The starting design was a 73-residue minibinder directed at the bacterial peroxide stress protein YaaA.

Target sequence: MKKLLILSCGRRKRPNKGIIRAIDRYDGGWHRVVRKRVFSDDRIDDVDVVILSGRYGLISADYLIPYYEEQEPHRRLREKREEIHRSLRKLIETENYGEIYLLMGSEFKGVVDGAIPKSVDVVFCNGGYGEKMSHFIEWLHR

Starting binder sequence: MKKRKLIVYIFDKDFEESYRKIQALLKNEEDVIILYGRKRKYITIPDADNLEKIEREIRKIFGDDDIEIKIID

This is the structural model for those sequences.
Amino acid sequence: MKKLLILSCGRRKRPNKGIIRAIDRYDGGWHRVVRKRVFSDDRIDDVDVVILSGRYGLISADYLIPYYEEQEPHRRLREKREEIHRSLRKLIETENYGEIYLLMGSEFKGVVDGAIPKSVDVVFCNGGYGEKMSHFIEWLHR
Amino acid sequence: MKKRKLIVYIFDKDFEESYRKIQALLKNEEDVIILYGRKRKYITIPDADNLEKIEREIRKIFGDDDIEIKIID
Repeated sequence: MKKLLILSCGRRKRPNKGIIRAIDRYDGGWHRVVRKRVFSDDRIDDVDVVILSGRYGLISADYLIPYYEEQEPHRRLREKREEIHRSLRKLIETENYGEIYLLMGSEFKGVVDGAIPKSVDVVFCNGGYGEKMSHFIEWLHR
Repeated sequence: MKKRKLIVYIFDKDFEESYRKIQALLKNEEDVIILYGRKRKYITIPDADNLEKIEREIRKIFGDDDIEIKIID
């Protein structure tokens, strides 16, 4: 059974030239954690990682993107909500994920509300940074 | 519901270059998601309206010995 990890984008980005993986381009706290805990750990191999991008919609963490600036990423995500819902429904129905982890601030959670079938176990921690970190790491190793 | 996916297995050692070509091919297709099969060295494209067209376009870029493409339910 596969797991799905959904991250949000953010304003902070690495300045690398050319196109690089979205997970490497976005440089928020959770992107750094996921790079270390998922992408740099060969033992973690049952998790697909996608990112809610205000510019690109729902994309794989490995999708290649250029540097760009965006001052209001949450607003851009709300504008793409219908597109993101279509993409997310297709993804979930095709891949049959048993669990979906939302690793994002509560302000971004609303972007996916209504797109995930009730039969899928949606996991989200309402705690502070430390609680969210511990909760995520425990989920990752289940 | 009818949900299909396209799986592209890439046998060439230059997987990242192959992925870059596929992404560039598909960047103008609406509602297409490309899932990178981390550590499994394959690409999954979940159900889009045009999987057969997408398969044909990918096959134009690669030789038969470099990839294997399946559409599965």

The binder's first helix lay against a target loop, presenting Tyr19, Arg20 and Gln23 to target residues Asp62, Tyr63 and Leu64. Its second strand ran from that loop toward a target helix spanning Ser87 to Glu95, which also met the binder's N-terminus and third strand. Binder Arg38 and Lys39 reached a further patch around target Phe39 and Asp45. All structures and changes in binding described here were computed, and none was measured. Each mutant was built on and compared with the best design up to that point, termed the reference.

The first mutant carried serine in place of Leu35, a second-strand residue that packed against target Leu91 and Glu95. Set against the reference, its predicted binding was far inferior. No reliable bound arrangement emerged, so the serine's contacts could not be read. A small polar side chain probably could not replace the nonpolar surface that leucine offered to Leu91.

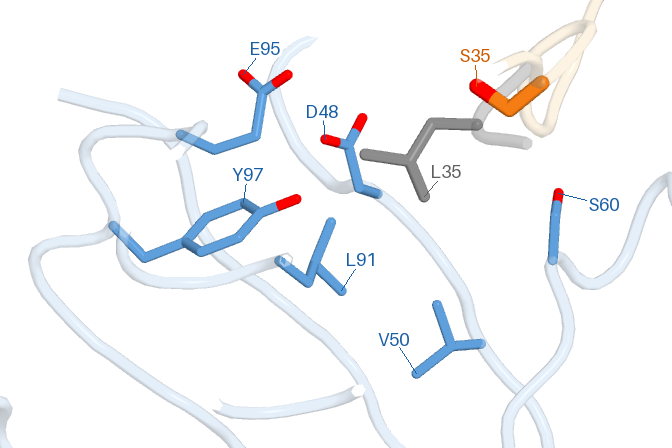
Serine in place of binder Leu35 near target Leu91 and Glu95, with the old side chain in gray, the new one in orange and target residues in blue. Here and below, any dashes link polar atoms that lie close in one sampled model; the text follows the consensus of the predictions, so the two can differ.

The next mutant combined isoleucine in place of Leu35 with phenylalanine in place of Tyr19, which lay against the target's Asp62 to Leu64 loop and hydrogen-bonded to its backbone. For predicted binding, the pair was neutral, and the reference stood. Ile35 touched target Asp48 and Leu91, while Phe19, lacking the hydroxyl, lost the hydrogen bonds and touched only Asp62. This suggested that those bonds were dispensable and that another aliphatic residue could serve at position 35, although opposing effects might have cancelled.

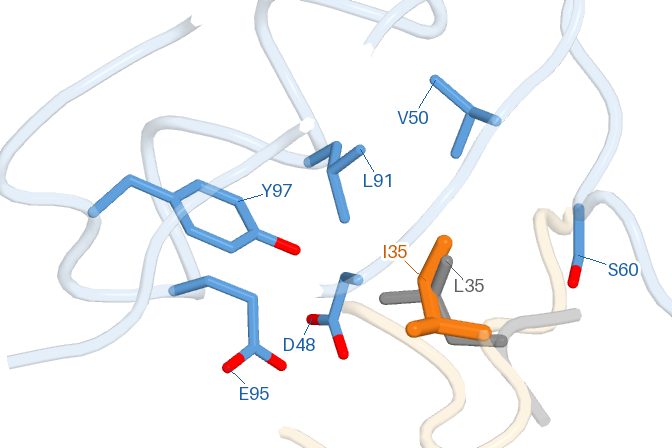
Isoleucine in place of binder Leu35, with target Asp48, Leu91 and Glu95 among the residues shown.

Glycine in place of Asp31 was then tested with isoleucine in place of Pro46. The aspartate, in a loop, had formed a salt bridge with target Arg86, and the proline, in the third strand, had rested on target Thr94. Modelled binding after these mutations was stronger, and the mutant became the reference. Gly31 made a backbone hydrogen bond to target Lys90, and Ile46 spread across Lys90, Thr94 and Glu95. Broader packing on the helix and the new backbone bond may have outweighed the loss of the Arg86 salt bridge and of another between binder Lys3 and target Glu93, but neither mutation could be credited alone.

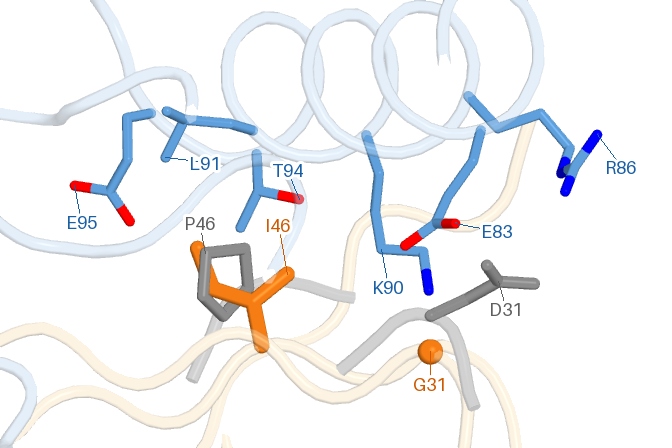
Isoleucine in place of binder Pro46 and glycine in place of Asp31, beside target Arg86, Lys90, Thr94 and Glu95.

Another mutant had glutamine in place of Leu35, which in the new reference leaned on target Leu91. Its computed association with the target was strongly disfavored. Gln35 formed hydrogen bonds to target Asp48 and Tyr97 but no longer packed on Leu91. Since serine had also fared badly, the position appeared to need nonpolar character, for which polar bonds were a poor exchange.

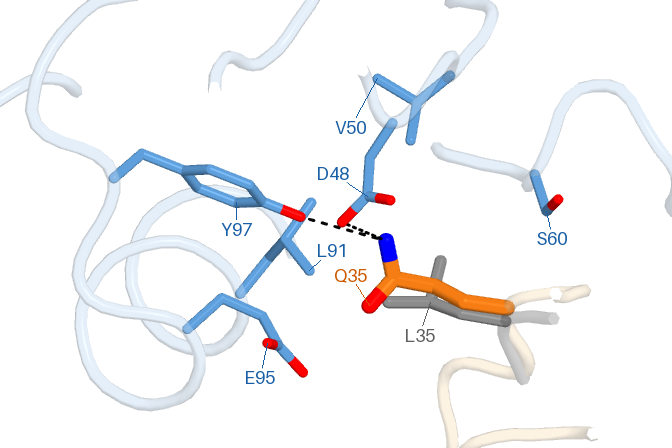
Glutamine in place of binder Leu35, with target Asp48, Leu91 and Tyr97 nearby.

Phenylalanine was next introduced in place of both Arg20, which touched target Leu64, and Gly31, whose backbone bonded to target Lys90. This mutant's predicted binding proved far inferior to that of the reference. Phe20 lay against target Ile19 and Leu64, whereas Phe31 found no lasting partner and the bond to Lys90 disappeared. The binder loop may have accommodated a bulky ring poorly, though removal of the arginine could equally have been responsible.

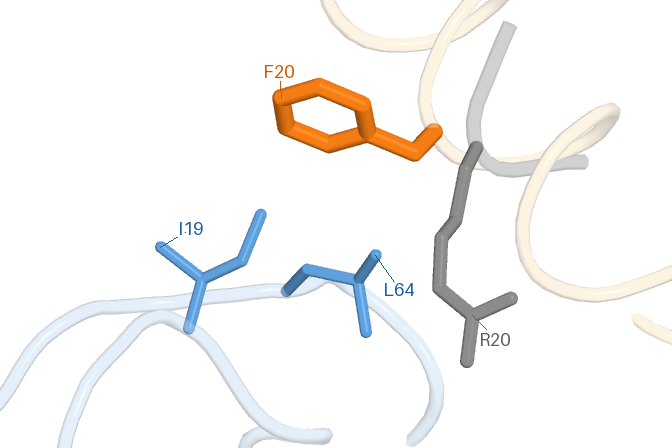
Phenylalanine in place of binder Arg20, next to target Ile19 and Leu64.

The following mutant had arginine in place of both Lys3 and Lys39, loop residues that touched target Glu93 and Asp45, respectively. These mutations were neutral for modelled binding and were not retained. Each arginine formed a salt bridge with the corresponding acid, and Arg3 also reached target Lys90 and Thr94. Such ion pairs may have added little because water competes for charged groups at the edge of an interface.

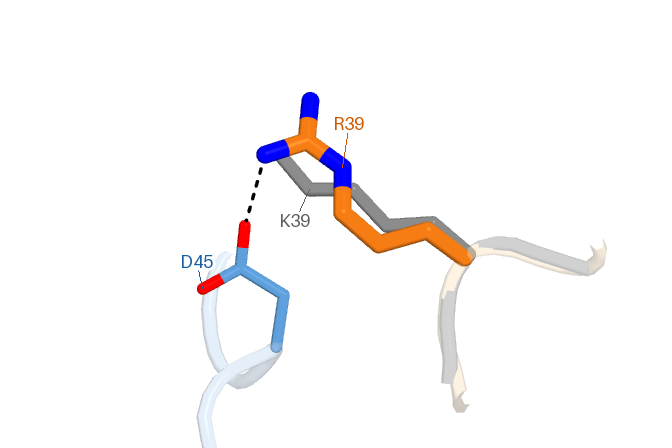
Arginine in place of binder Lys39, opposite target Asp45.

Leucine was then tried in place of Tyr36, a second-strand residue resting against target Asp62. Predicted binding after this mutation was stronger, and Leu36 was carried into the new reference. The leucine touched the same aspartate, so the contacts did not explain the gain. A smaller side chain may simply have fitted more easily beside the target loop.

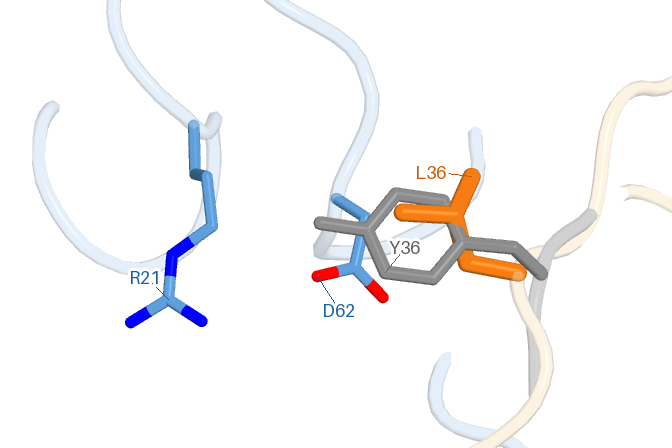
Leucine in place of binder Tyr36, near target Arg21 and Asp62.

A mutant of the first helix paired aspartate in place of Arg20 with alanine in place of Gln23. The arginine had touched target Leu64 and hydrogen-bonded to the backbone of target Ile19, while the glutamine had packed on target Tyr63 and Leu64 and bonded to the latter's backbone. For this binder, computed association was heavily disfavored relative to the reference. The model gave no trustworthy placement on the target. Both replacements were shorter and lacked side-chain hydrogen-bond donors, which plausibly loosened the hold on the loop, but their shares could not be separated.

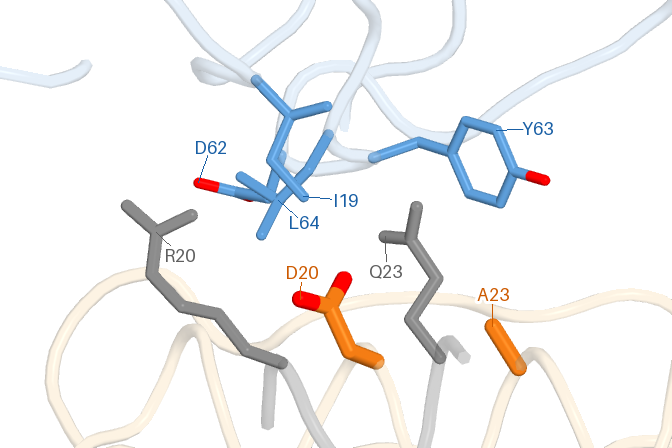
Alanine in place of binder Gln23 and aspartate in place of Arg20, with target Ile19, Asp62, Tyr63 and Leu64.

Glutamine was next put in place of Ile33, which extended from the second strand onto target Ser87, Lys90 and Leu91. Compared with the reference, the mutant was predicted to bind far less well. Gln33 touched Ser87 and hydrogen-bonded to its backbone, but no longer packed on Lys90 or Leu91. As at position 35, a hydrogen bond seemed unable to make up for lost nonpolar packing.

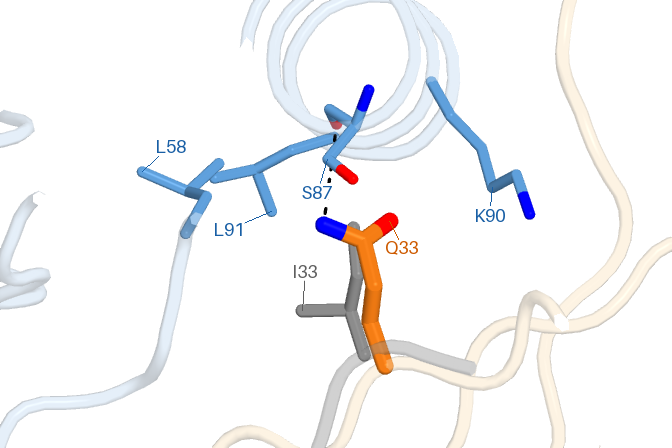
Glutamine in place of binder Ile33, facing target Ser87, Lys90 and Leu91.

Glutamate in place of Lys3, which now lay on target Lys90 and Thr94, was combined with phenylalanine in place of Leu35, which touched target Leu91 and Glu95. The expected effect on binding was neutral, leaving the reference unchanged. Glu3 kept the lysine's contacts but came close to the like charge of target Glu93. Phe35 reached target Asp48, Val50, Ser60 and Leu91, and the backbones of binder Ile34 and Leu36 bonded to target Ser60 and Asp62. Meanwhile, binder Gly31 and Ile46 lost contact with Lys90, and Ile33 with Ser87. The strand apparently accommodated the ring by trading contacts on the target helix for others.

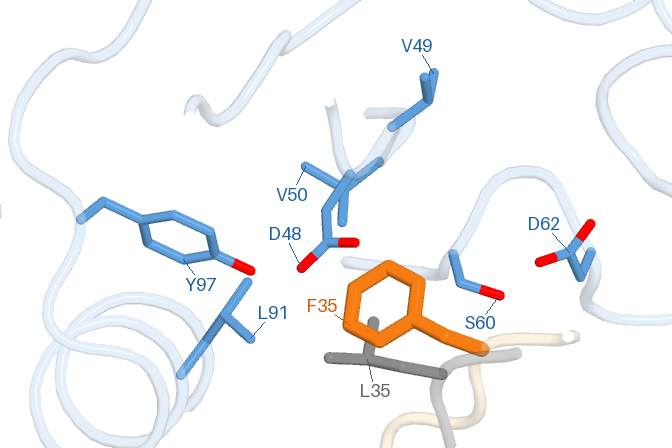
Phenylalanine in place of binder Leu35, among target residues including Asp48, Val50, Ser60 and Leu91.

A further mutant carried methionine in place of Leu35, the neighbor of target Leu91 and Glu95, and leucine in place of Asp47, a loop residue without a stable target partner. Predicted binding was essentially the same, and neither mutation was kept. Met35 preserved the leucine's contacts and added target Asp48, while Leu47 only grazed target Lys90. The backbone bonds to target Ser60 and Asp62 appeared again without net benefit. Position 35 thus seemed to accept varied shapes, provided that a sizeable nonpolar group met Leu91.

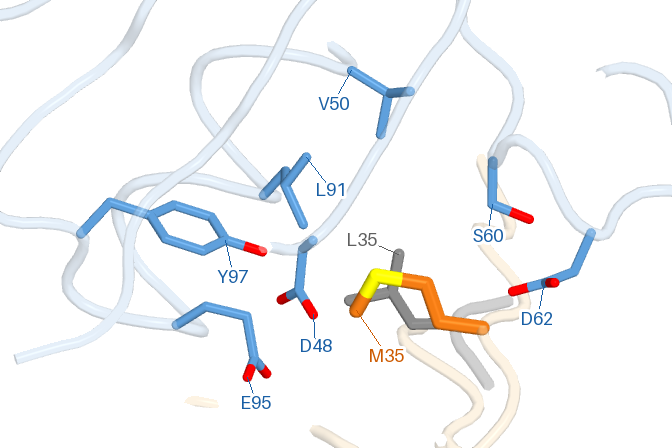
Methionine in place of binder Leu35, with target Asp48, Leu91 and Glu95 among its surroundings.

Proline in place of Asp47 was then paired with aspartate in place of Ala48; neither original loop residue had held a persistent contact with the target. In the model, this binder's association was favored over that of the reference, which it replaced. Binder Asp48 formed a salt bridge with target Lys90, Pro47 brushed the same lysine, and binder Arg38 gained a contact with target Val47. The proline may have stiffened the loop and positioned the carboxylate, although neither mutation was tested alone.

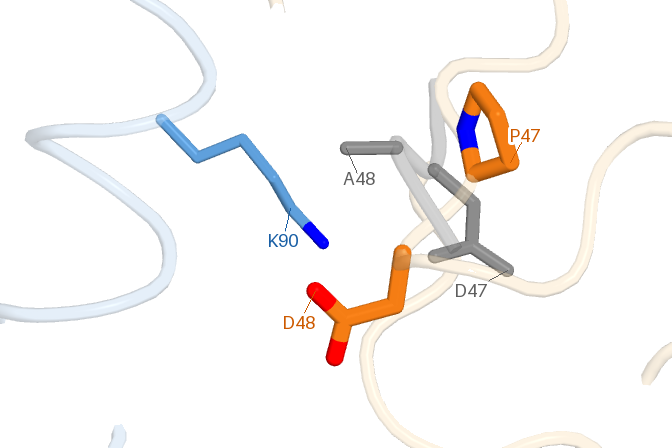
Proline in place of binder Asp47 and aspartate in place of Ala48, beside target Lys90.

Lysine was next placed at binder position 66, in place of a loop aspartate that had no regular contact with the target. The mutant's predicted binding was indistinguishable from that of the reference, which was retained. Lys66 likewise found no partner, although binder Lys5 picked up packing on target Glu95. The charge reversal was probably too remote to matter.

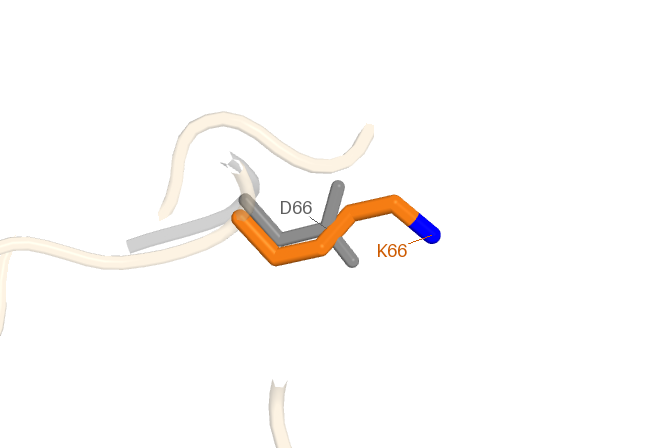
Lysine in place of binder Asp66, with no target residue near enough to be shown.

Isoleucine in place of Gln23 was tested alongside glutamate in place of Ile46. The glutamine had engaged target Tyr63 and Leu64, including the backbone of Leu64, and Ile46 had covered target Lys90, Thr94 and Glu95. Together the mutations were severely detrimental to computed binding. No dependable complex was obtained. Isoleucine could not supply the glutamine's hydrogen bond, and glutamate would have brought negative charge toward Glu95, so either might have caused the loss.

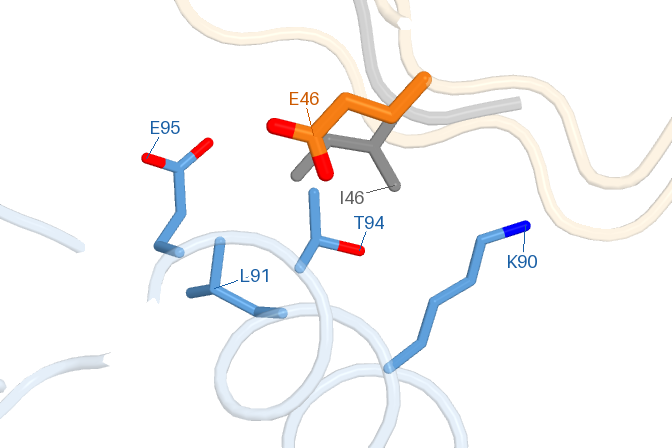
Glutamate in place of binder Ile46, near target Lys90, Leu91, Thr94 and Glu95.

Another mutant had lysine in place of Arg4, an N-terminal loop residue that did not consistently meet the target. Modelled binding was about the same, and the reference stayed. Lys4 made only glancing contact with target Glu93 and Thr94, as might be expected of a charge-preserving exchange at the periphery.

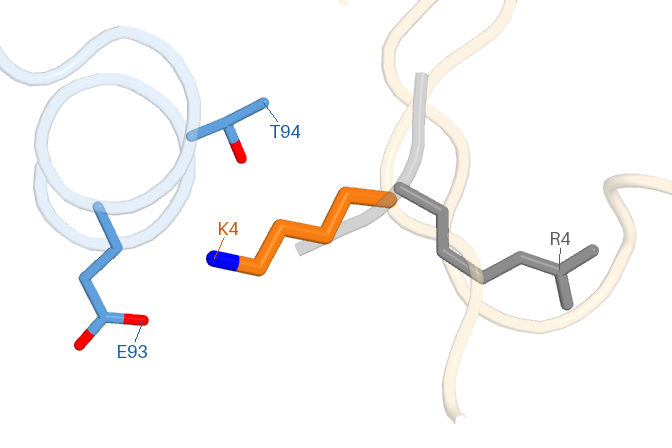
Lysine in place of binder Arg4, near target Glu93 and Thr94.

Valine was then substituted in place of Ile33, which still packed against target Ser87, Lys90 and Leu91. Predicted association was disfavored relative to the reference, and isoleucine was kept. Val33, one carbon smaller, scarcely reached Ser87 and Leu91 and lost Lys90. Taken with the larger loss for glutamine, this suggested that the position needed both nonpolar character and sufficient reach.

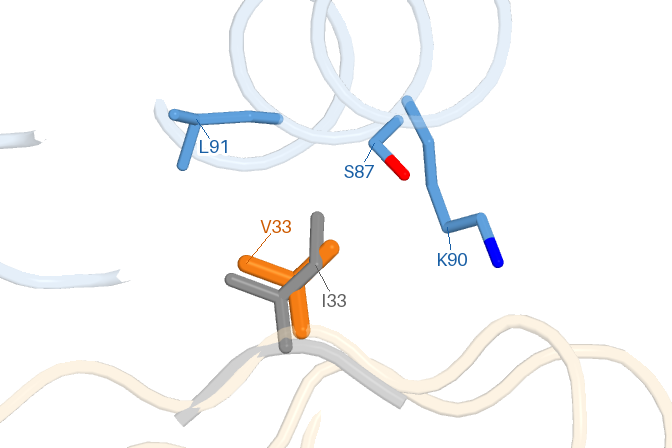
Valine in place of binder Ile33, opposite target Ser87, Lys90 and Leu91.

The best design overall was therefore the reference carrying Gly31, Leu36, Ile46, Pro47 and Asp48. Its interface was modelled with confidence, and it was predicted to bind far better than the starting design.

Final binder sequence: MKKRKLIVYIFDKDFEESYRKIQALLKNEEGVIILLGRKRKYITIIPDDNLEKIEREIRKIFGDDDIEIKIID

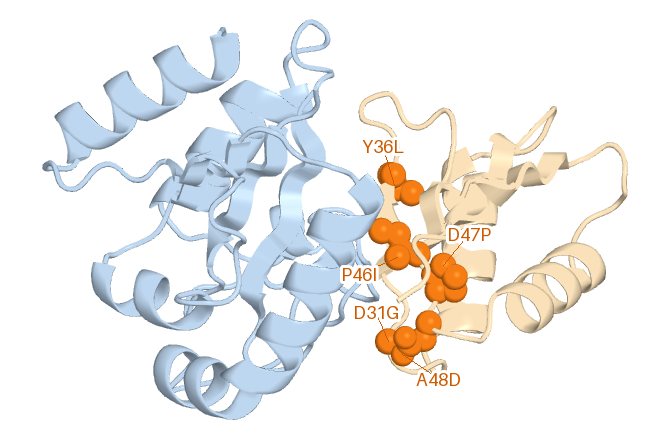
The whole final complex, with the target in pale blue, the binder in pale orange and side chains differing from the start as orange spheres.

For this target, the predictions favored a nonpolar binder strand laid against Leu91 and its helix. Binder position 33 did best with isoleucine, while position 35 called for leucine or, judging from paired mutations, isoleucine, methionine or phenylalanine. Polar residues at either position were strongly disfavored, even when they formed hydrogen bonds, and shortening Ile33 was also costly. Leucine was preferred to tyrosine at position 36. Around target Lys90, the favored arrangement was Gly31 with Ile46, and Pro47 with an acidic residue at binder position 48, each supported only as a pair. The predictions also argued for keeping binder Arg20 and Gln23 as long hydrogen-bond donors to the target's loop backbone, and for avoiding a ring at position 31 or an acid at 46, although this evidence likewise came from double mutants. Exchanging charged residues at binder positions 3, 4, 39 and 66 offered no predicted advantage.